Side-chain swaps in a nanobody against a Pseudomonas DUF922 protein

The target is a DUF922 domain-containing protein from Pseudomonas.

Target sequence: MIHRNMTKSLLAGFLSMYPLLSTDLALGAEDAGRVLKPGETLVDQVRVRPNIVLTVKQTYATYPVLGQTWQEILSSLQQTPLHVHGSKAYGETQWSWDGDYQLSNADGNCSLAGYNLTLDLTMTIPELRTAGLSEGELAFWRDYANGIASHEQVHAKDAMNAAVAWLEQIATLGAYTNCQGLTDAFNGIQAQSLEALRQRAAYVDAHSLGFPSELLQQTTLDTVISSRPE

Starting nanobody, numbered sequentially along the chain: QVQLQESGGGLVQAGGSLRLSCAASGSTSGNYAEGWYRQAPGKEREFVATIRSTRSTWYADSVKGRFTISRDNAKNTVYLQMNSLKPEDTAVYYCAVFVFFYGLGHPLEIYWGQGTQVTVSS

Predicted starting complex, target first:
């Protein structure tokens, strides 16, 4: 059973391949009035079963892009600190998950007594720091940065969906005659789920999913352009 | 790659009007915006106007109410209608296209035209 939160809009369009309920987890940065600032962490919980809980931590990070002319700004952007699969990248979603599980071993049976999974997500996008651009030029920069963020949000949503799907599978584990058998089944499901997520992430990058064909409306990234450097 | 060709510059009396055109050739398969910049002798290039693919427009304060940027998608051409011209509008006017392409890690690119001279006599 997946706990819904009040924010649904971020995942509604992507669920043909994933459970619909996971869309409620990704509604942080685009919900009305909720704008993540650099360094902020949004924490949500989903209770898949009474004893199986997912905690999702989403952090928004930036790296600086400096310059007063477009030539300087483009040169700074080319120096991006981000690399994905050995290639330069201008946005990144890092994720990791780590769980703490408890086993019950009684009367010749081993079963999962509880599991707490934490999914850590960090989206990193460029932050323009300039005094040299007009408001019209800044509006174009916002469109560019929002396109990057929209693409990275696909990775974040996929990671959240994969975590929920994996926990639903873990929840179907019954009792085993020894804990090694349970642990082997648990690890097997986890390995398959992580590989599927890796393959999905490669597909998203290869097909540029989440980059809009039109300029984005200004959303959660109003803060990606800091005050003028003076 | 995008190639830009400007036209419509010339000599005009103060208070007069000109319409600049910028025809683009090549592919713009990414998200883009188009703009006009100008450079007077001895000065740095400055922003005049931009139009985004969504048709939103922005103007430098010095030209608001006098200049209008517009786009004809069928001709792949952007225009700058310049009314109530002043001697301080005298400059070489440059068309620009700002592009980012679909794909992981594609950088922001800017393409410039070669410029067209506008001279406003007092």
């Amino acid at each position: 059973m997946i706990h819904r939160n009040m924010t649904k809009s971020l995942l509604a369009g992507f669920l043909s391949m994933y459970p619909l309920l996971s869309t409620d987890l990704a509604l942080g940065a685009e919900d009305a009035g909720r704008v993540l600032k650099p360094g902020e962490t949004l924490v949500d919980q989903v209770r898949v079963r009474p004893n199986i809980v997912l905690t999702v931590k989403q952090t928004y990070a930036t790296y600086p892009v400096l310059g007063q002319t477009w030539q300087e700004i483009l040169s700074s952007l080319q120096q991006t600190p981000l690399h994905v699969h050995g290639s330069k990248a201008y946005g990144e979603t890092q994720w990791s998950w780590d769980g703490d599980y408890q086993l019950s071993n009684a009367d010749g049976n081993c079963s999962l007594a509880g599991y707490n999974l934490t999914l850590d997500l960090t989206m990193t996008i460029p932050e323009l720091r300039t005094a040299g651009l007009s408001e019209g030029e800044l509006a174009f920069w916002r469109d560019y940065a929002n396109g990057i963020a929209s693409h990275e949000q696909v990775h974040a949503k996929d990671a959240m969906n994969a975590a929920v799907a994996w926990l639903e599978q873990i929840a179907t584990l019954g009792a085993y005659t020894n804990c090694q058998g349970l642990t082997d089944a648990f690890n097997g499901i986890q390995a398959q789920s992580l590989e599927a997520l890796r393959q999905r992430a490669a597909y998203v990058d290869a097909h540029s999913l989440g980059f809009p064909s039109e300029l984005l409306q200004q959303t959660t990234l109003d803060t990606v352009i800091s005050s003028r450097p003076e | 790659q995008v190639q830009l060709q400007e036209s419509g510059g010339g000599l005009v009396q103060a208070g007069g009007s000109l319409r600049l055109s910028c025809a683009a050739s090549g592919s713009t398969s990414g998200n883009y915006a188009e703009g006009w910049y100008r450079q007077a002798p001895g000065k740095e290039r400055e922003f005049v106007a931009t139009i985004r693919s969504t048709r939103s427009t922005w103007y430098a304060d010095s030209v608001k109410g006098r200049f209008t940027i517009s786009r004809d998608n069928a001709k792949n051409t952007v225009y700058l209608q310049m009314n109530s011209l002043k001697p301080e509008d005298t400059a070489v006017y440059y068309c620009a296209v700002f592009v980012f392409f679909y794909g992981l890690g594609h950088p922001l690119e800017i393409y410039w035209g070669q410029g067209t001279q506008v001279t406003v006599s007092s």

All structures and binding changes come from a model's predictions for each variant, not from measurement.

Round 1 makes the swap S53W in CDR2, which is predicted to be advantageous. Ser53 has no steady partner, whereas Trp53 rests against target Ser213. The binder also shifts, bringing its Thr50 onto target Phe140 while its Phe100 and Leu108 leave that residue, so the gain may reflect repositioning as well as the larger side chain. This variant becomes the template.

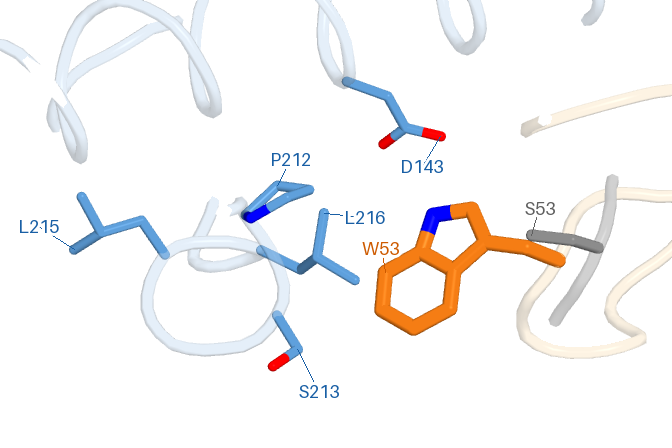
S53W, with the old side chain in gray, the new one in orange, and target residues including Ser213 and Leu215 in blue. Each close-up shows one of several predicted models, with close polar atoms joined by dashes; some don't hold up in repeat predictions, and the text doesn't count them.

Round 2 combines R52H, F100Y and L108Q, leaving the nanobody far less likely to bind, by the model. In the template, Arg52 forms a salt bridge with target Asp143, Phe100 meets target Asp143 and Tyr144, and Leu108 lies against target Leu74, Trp141 and Tyr144. The variant cannot be placed reliably. Lost charge and added polarity are plausible causes, but the swaps cannot be separated.

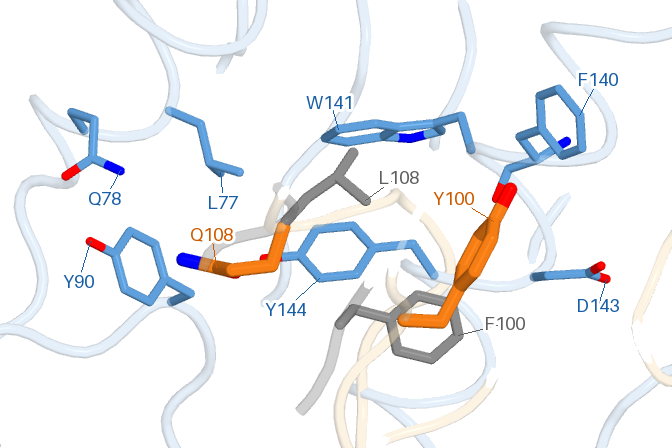
F100Y and L108Q, overlaid on the template's pose, with target Phe140, Trp141, Asp143 and Tyr144.

Round 3 tests F100Y alone, and it is predicted to be damaging. Tyr100 keeps the contacts with target Asp143 and Tyr144, adds Phe140 and hydrogen bonds to the Tyr144 backbone, but binder Tyr102 loses target Pro212. Accommodating the hydroxyl may cost more than its bond returns. Phe100 stays.

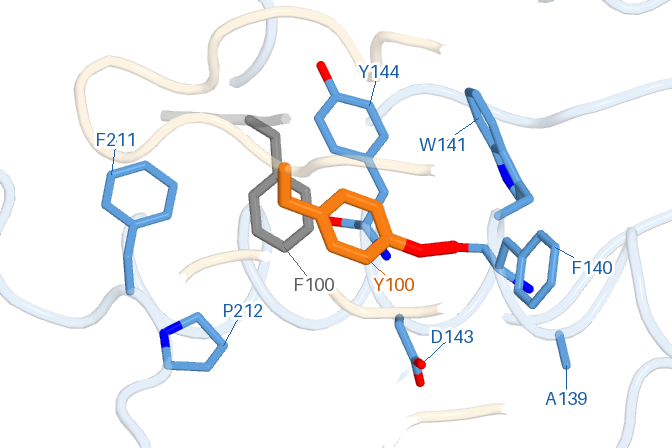
F100Y with target Phe140, Asp143, Tyr144 and Pro212.

In round 4, the CDR3 swaps F98L, H106F and I110R are together predicted to be severely damaging. Beforehand, Phe98 contacts target Trp70 and Phe140, Ile110 contacts target Trp70 and Leu74, and His106 only grazes target Tyr90. No dependable arrangement emerges afterward. Removing a ring and adding a charge could both disrupt this hydrophobic patch, though neither change is isolated.

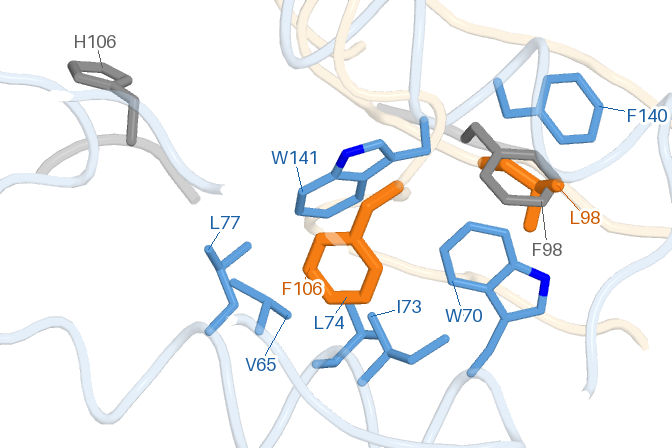
H106F and F98L with target Trp70, Leu74 and Phe140.

Round 5 introduces T54K, W58L and F100L, and the model finds binding much less likely. Thr54 has no stable contact, but Trp58 covers target Glu135 and Gly136, and Phe100 covers target Asp143 and Tyr144. Leucines may be poor substitutes for broad rings along this helix, although the variant's placement is too uncertain to tell. The template is unchanged.

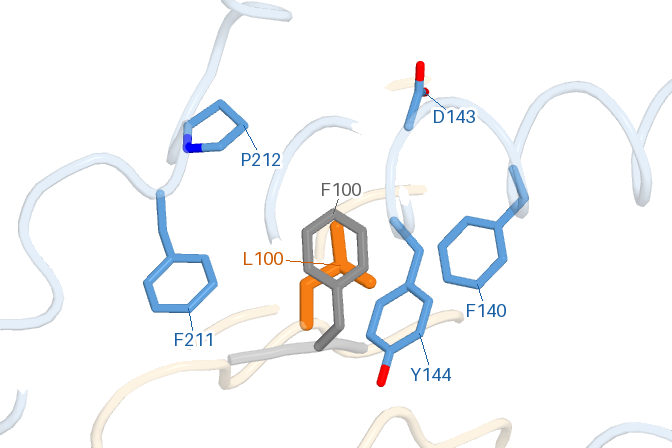
F100L with target Phe140, Asp143 and Tyr144.

Round 6 brings G105P into CDR3, a swap predicted to be advantageous. Gly105 makes a backbone hydrogen bond with target Lys88; Pro105 instead lays its ring along the target loop of Lys88, Ala89 and Tyr90. The added surface, and perhaps a stiffer CDR3, may outweigh the lost bond. As the binder resettles, its Tyr32 gains target Tyr144 and its Trp53 gains target Glu214. Pro105 is carried forward.

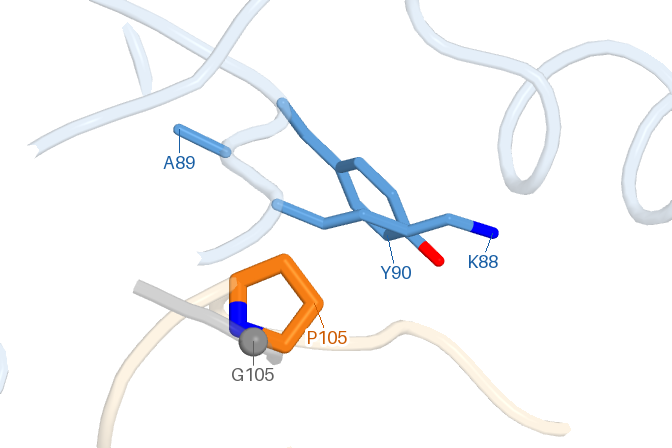
G105P with target Lys88, Ala89 and Tyr90.

Round 7 makes W53H, which is predicted to be tolerated, with essentially no change. His53 gives up the tryptophan's contacts with target Ser213 and Glu214, and binder Tyr32 leaves target Phe140, Asp143 and Tyr144. These contacts therefore seem to contribute little at this stage. The template keeps Trp53.

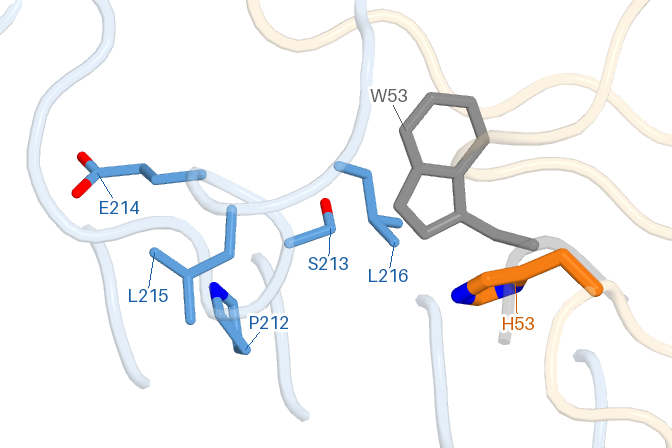
W53H with target Ser213, Glu214 and Leu215.

With L108V in round 8, the nanobody is far less likely to bind, by the model. Leu108 in CDR3 reaches target Leu74, Phe140 and Tyr144, whereas Val108, in an altered pose, merely brushes target Ala32. The shorter, beta-branched valine probably cannot fill the hydrophobic space between these helices. Leu108 is retained.

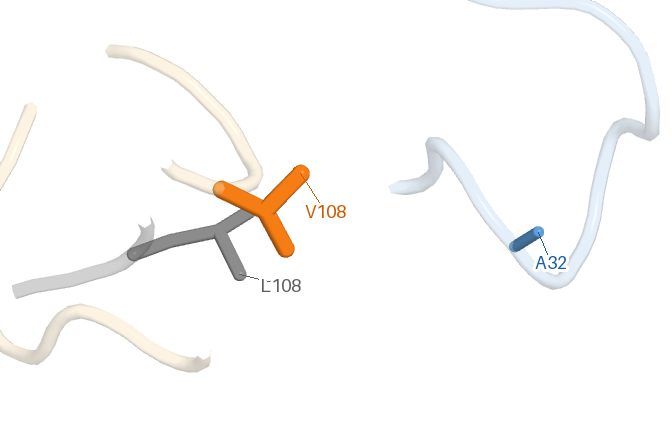
L108V with target Ala32, the template overlaid on the variant's pose.

Round 9 tries G103Y in CDR3, and the swap is predicted to be strongly damaging. The Gly103 backbone hydrogen bonds to target Ser208, while the tyrosine variant has no trustworthy placement. This close approach may need glycine's small size or its backbone freedom. The glycine remains.

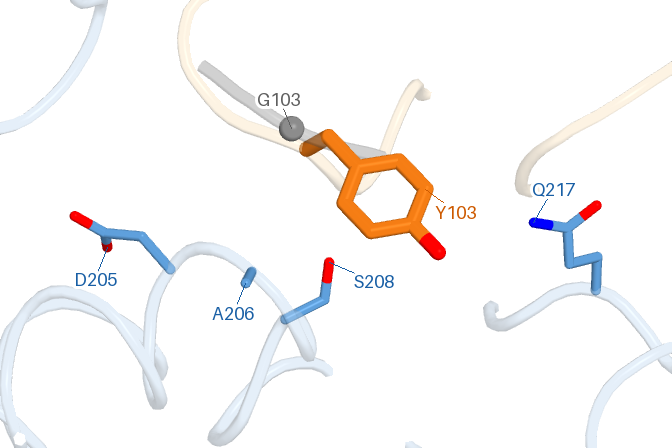
G103Y with target Asp205, Ala206 and Ser208.

Round 10 joins Y32M in CDR1 with Y102F and P107E in CDR3, a set predicted to be advantageous. Pro107 only skims target Tyr90 and Tyr144, but Glu107 hydrogen bonds to target Gln78 and Tyr90, whose amide and hydroxyl suit a carboxylate. With the binder repositioned, its residue 32 trades target Phe140, Asp143 and Tyr144 for Thr219 and Leu221, and its residue 102 trades target Ser208 for Leu216 and Gln218. No single swap can be credited, and all three enter the template.

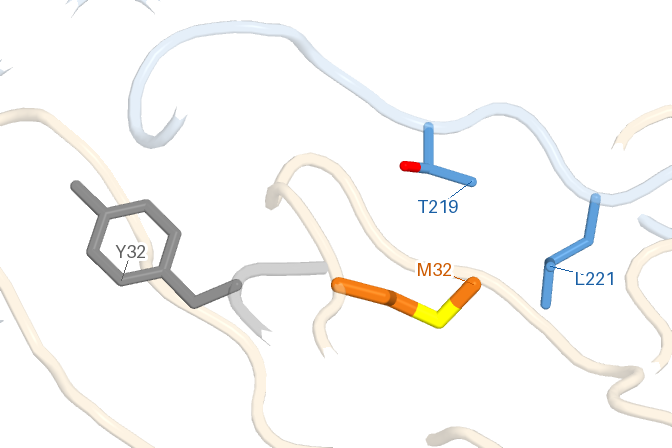
Y32M with target Thr219 and Leu221, the previous template overlaid on the variant's pose.

Round 11 applies G30H, A33L and F101I, which make binding less likely, by the model. In CDR1, His30 gains a hydrogen bond to target Glu214, and Leu33 adds target Glu137 to the alanine's contact with Phe140. However, Ile101 loses the phenylalanine's contact with target Arg228, and binder Tyr37 loses its hydrogen bond to target Trp70. Such losses may outweigh the gains, and the set is dropped.

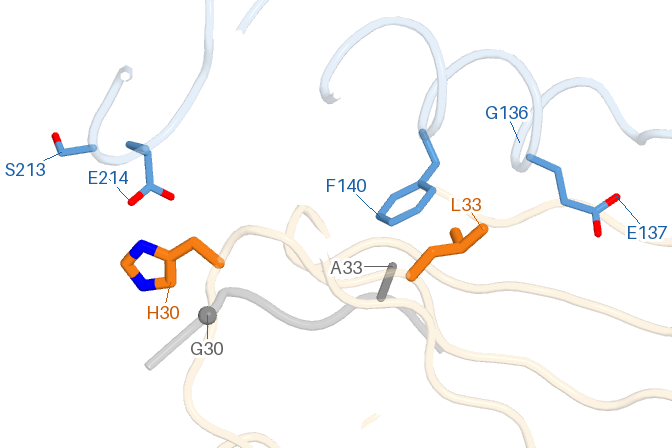
G30H and A33L with target Glu137, Phe140 and Glu214, the template overlaid on the variant's pose.

In round 12, P105F is predicted to be highly damaging. Where proline sits snugly against target Lys88, Ala89 and Tyr90, phenylalanine makes only glancing contact with target Ser87, Lys88 and Tyr90. Since proline also outperforms glycine here, its compact ring and constrained backbone may be what matters. Pro105 stays.

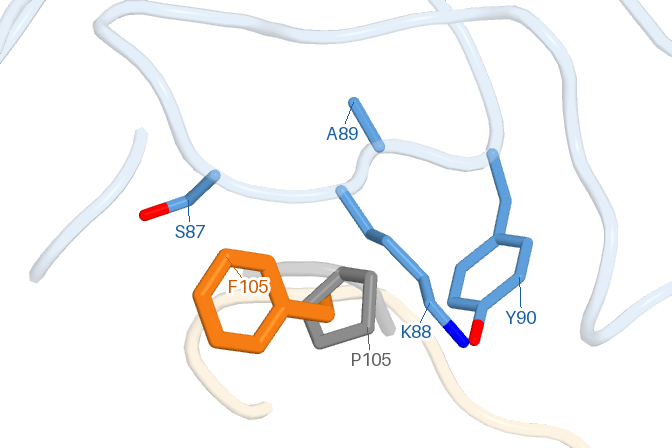
P105F with target Ser87, Lys88, Ala89 and Tyr90.

Round 13 alters the neighboring residue with L104Y, and the variant is less likely to bind, by the model. Leu104 touches target Val84, Ala89 and Asp205. Tyr104 gains a backbone hydrogen bond with Asp205 but loses Val84, and binder Pro105 slips off target Ala89. An aliphatic side chain may fit this spot better, and the template keeps leucine.

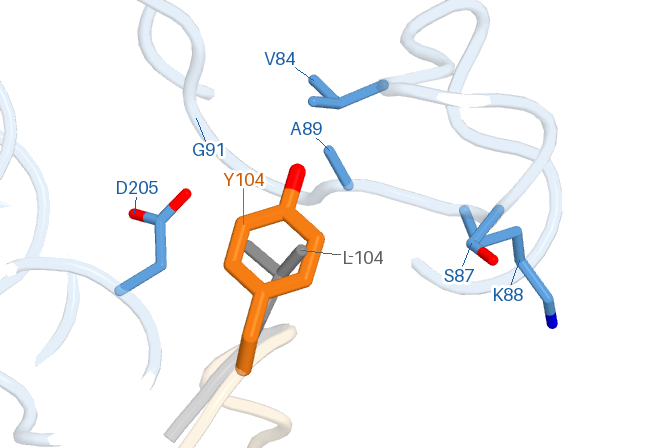
L104Y with target Val84, Ala89 and Asp205.

Round 14 makes S29N in CDR1, predicted to be tolerated and about neutral. The backbone hydrogen bond from Ser29 to target Gln218 fades to a faint contact with Asn29, suggesting that this bond matters little. The swap is not adopted.

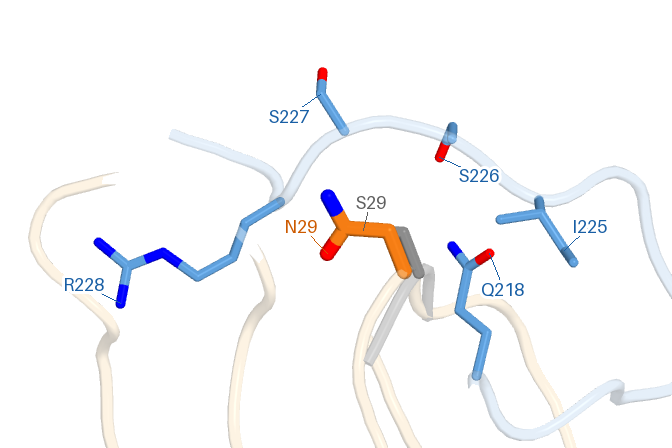
S29N with target Gln218 and Arg228.

Round 15 tests W58Y in CDR2, which is predicted to be damaging. Both rings contact target Glu135, Gly136 and Ala139, so the local contacts do not explain the result. The cost may lie in an accompanying shift, which breaks the bond from binder Gly103 to target Ser208. Trp58 is kept.

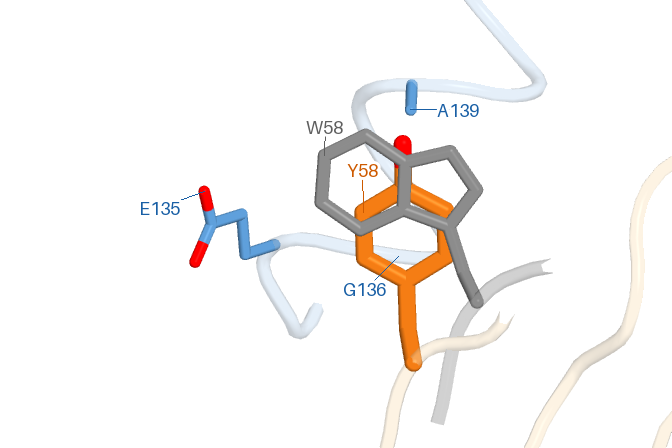
W58Y with target Glu135, Gly136 and Ala139.

In round 16, R52K in CDR2 makes the nanobody more likely to bind, by the model. Lys52 preserves the salt bridge with target Asp143 and also leans on target Phe140. Binder Gly30 and Asn31 gain hydrogen bonds to target Gln217, although Asn31 leaves target Leu215. The slimmer cation may permit this adjustment while holding the charge pair. Lys52 joins the template.

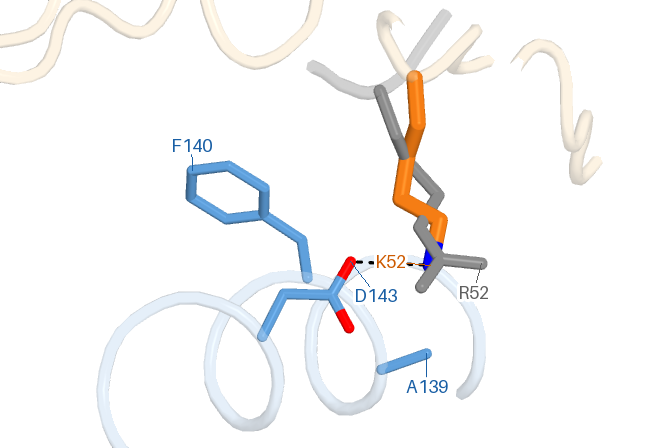
R52K with target Ala139, Phe140 and Asp143.

The best design overall carries Y32M, R52K, S53W, Y102F, G105P and P107E. Its interface is confidently predicted, and it is far more likely to bind than the starting nanobody, by the model.

Final sequence: QVQLQESGGGLVQAGGSLRLSCAASGSTSGNMAEGWYRQAPGKEREFVATIKWTRSTWYADSVKGRFTISRDNAKNTVYLQMNSLKPEDTAVYYCAVFVFFFGLPHELEIYWGQGTQVTVSS

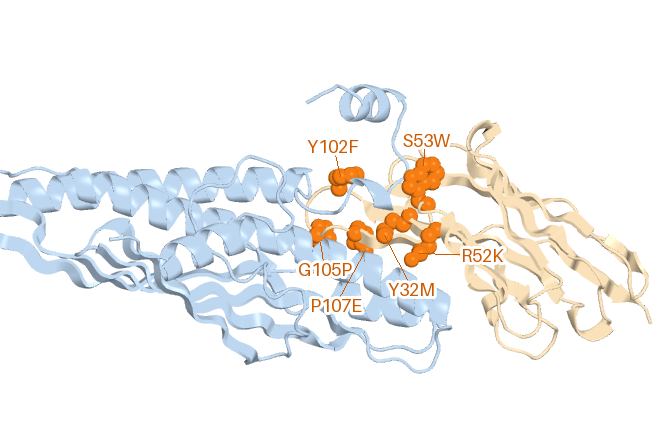
The final complex, with the target in pale blue, the binder in pale orange, and side chains that differ from the start as orange spheres.

The predictions favor a binder that covers target Trp70, Leu74, Phe140 and Tyr144 with hydrophobic side chains, supplied in the final pose by Met32, Phe98, Phe100, Leu108 and Ile110. In CDR2, they favor a cation at 52, preferably lysine, facing target Asp143, and tryptophan at 58 over target Glu135 and Gly136; position 53 accepts tryptophan or histidine. In CDR3, they favor Gly103 beside target Ser208, followed by Leu104 and Pro105 against the target loop around Ala89. Hydrogen bonds complete the modelled interface, from binder Tyr37 to target Trp70 and Glu137, from CDR1 to target Gln217, and from binder Glu107 to target Gln78 and Tyr90, though Glu107, like Met32, is never tested alone. The predictions disfavor tyrosine at binder positions 58 and 100, bulky aromatics at 103 to 105, and shortening Leu108 to valine.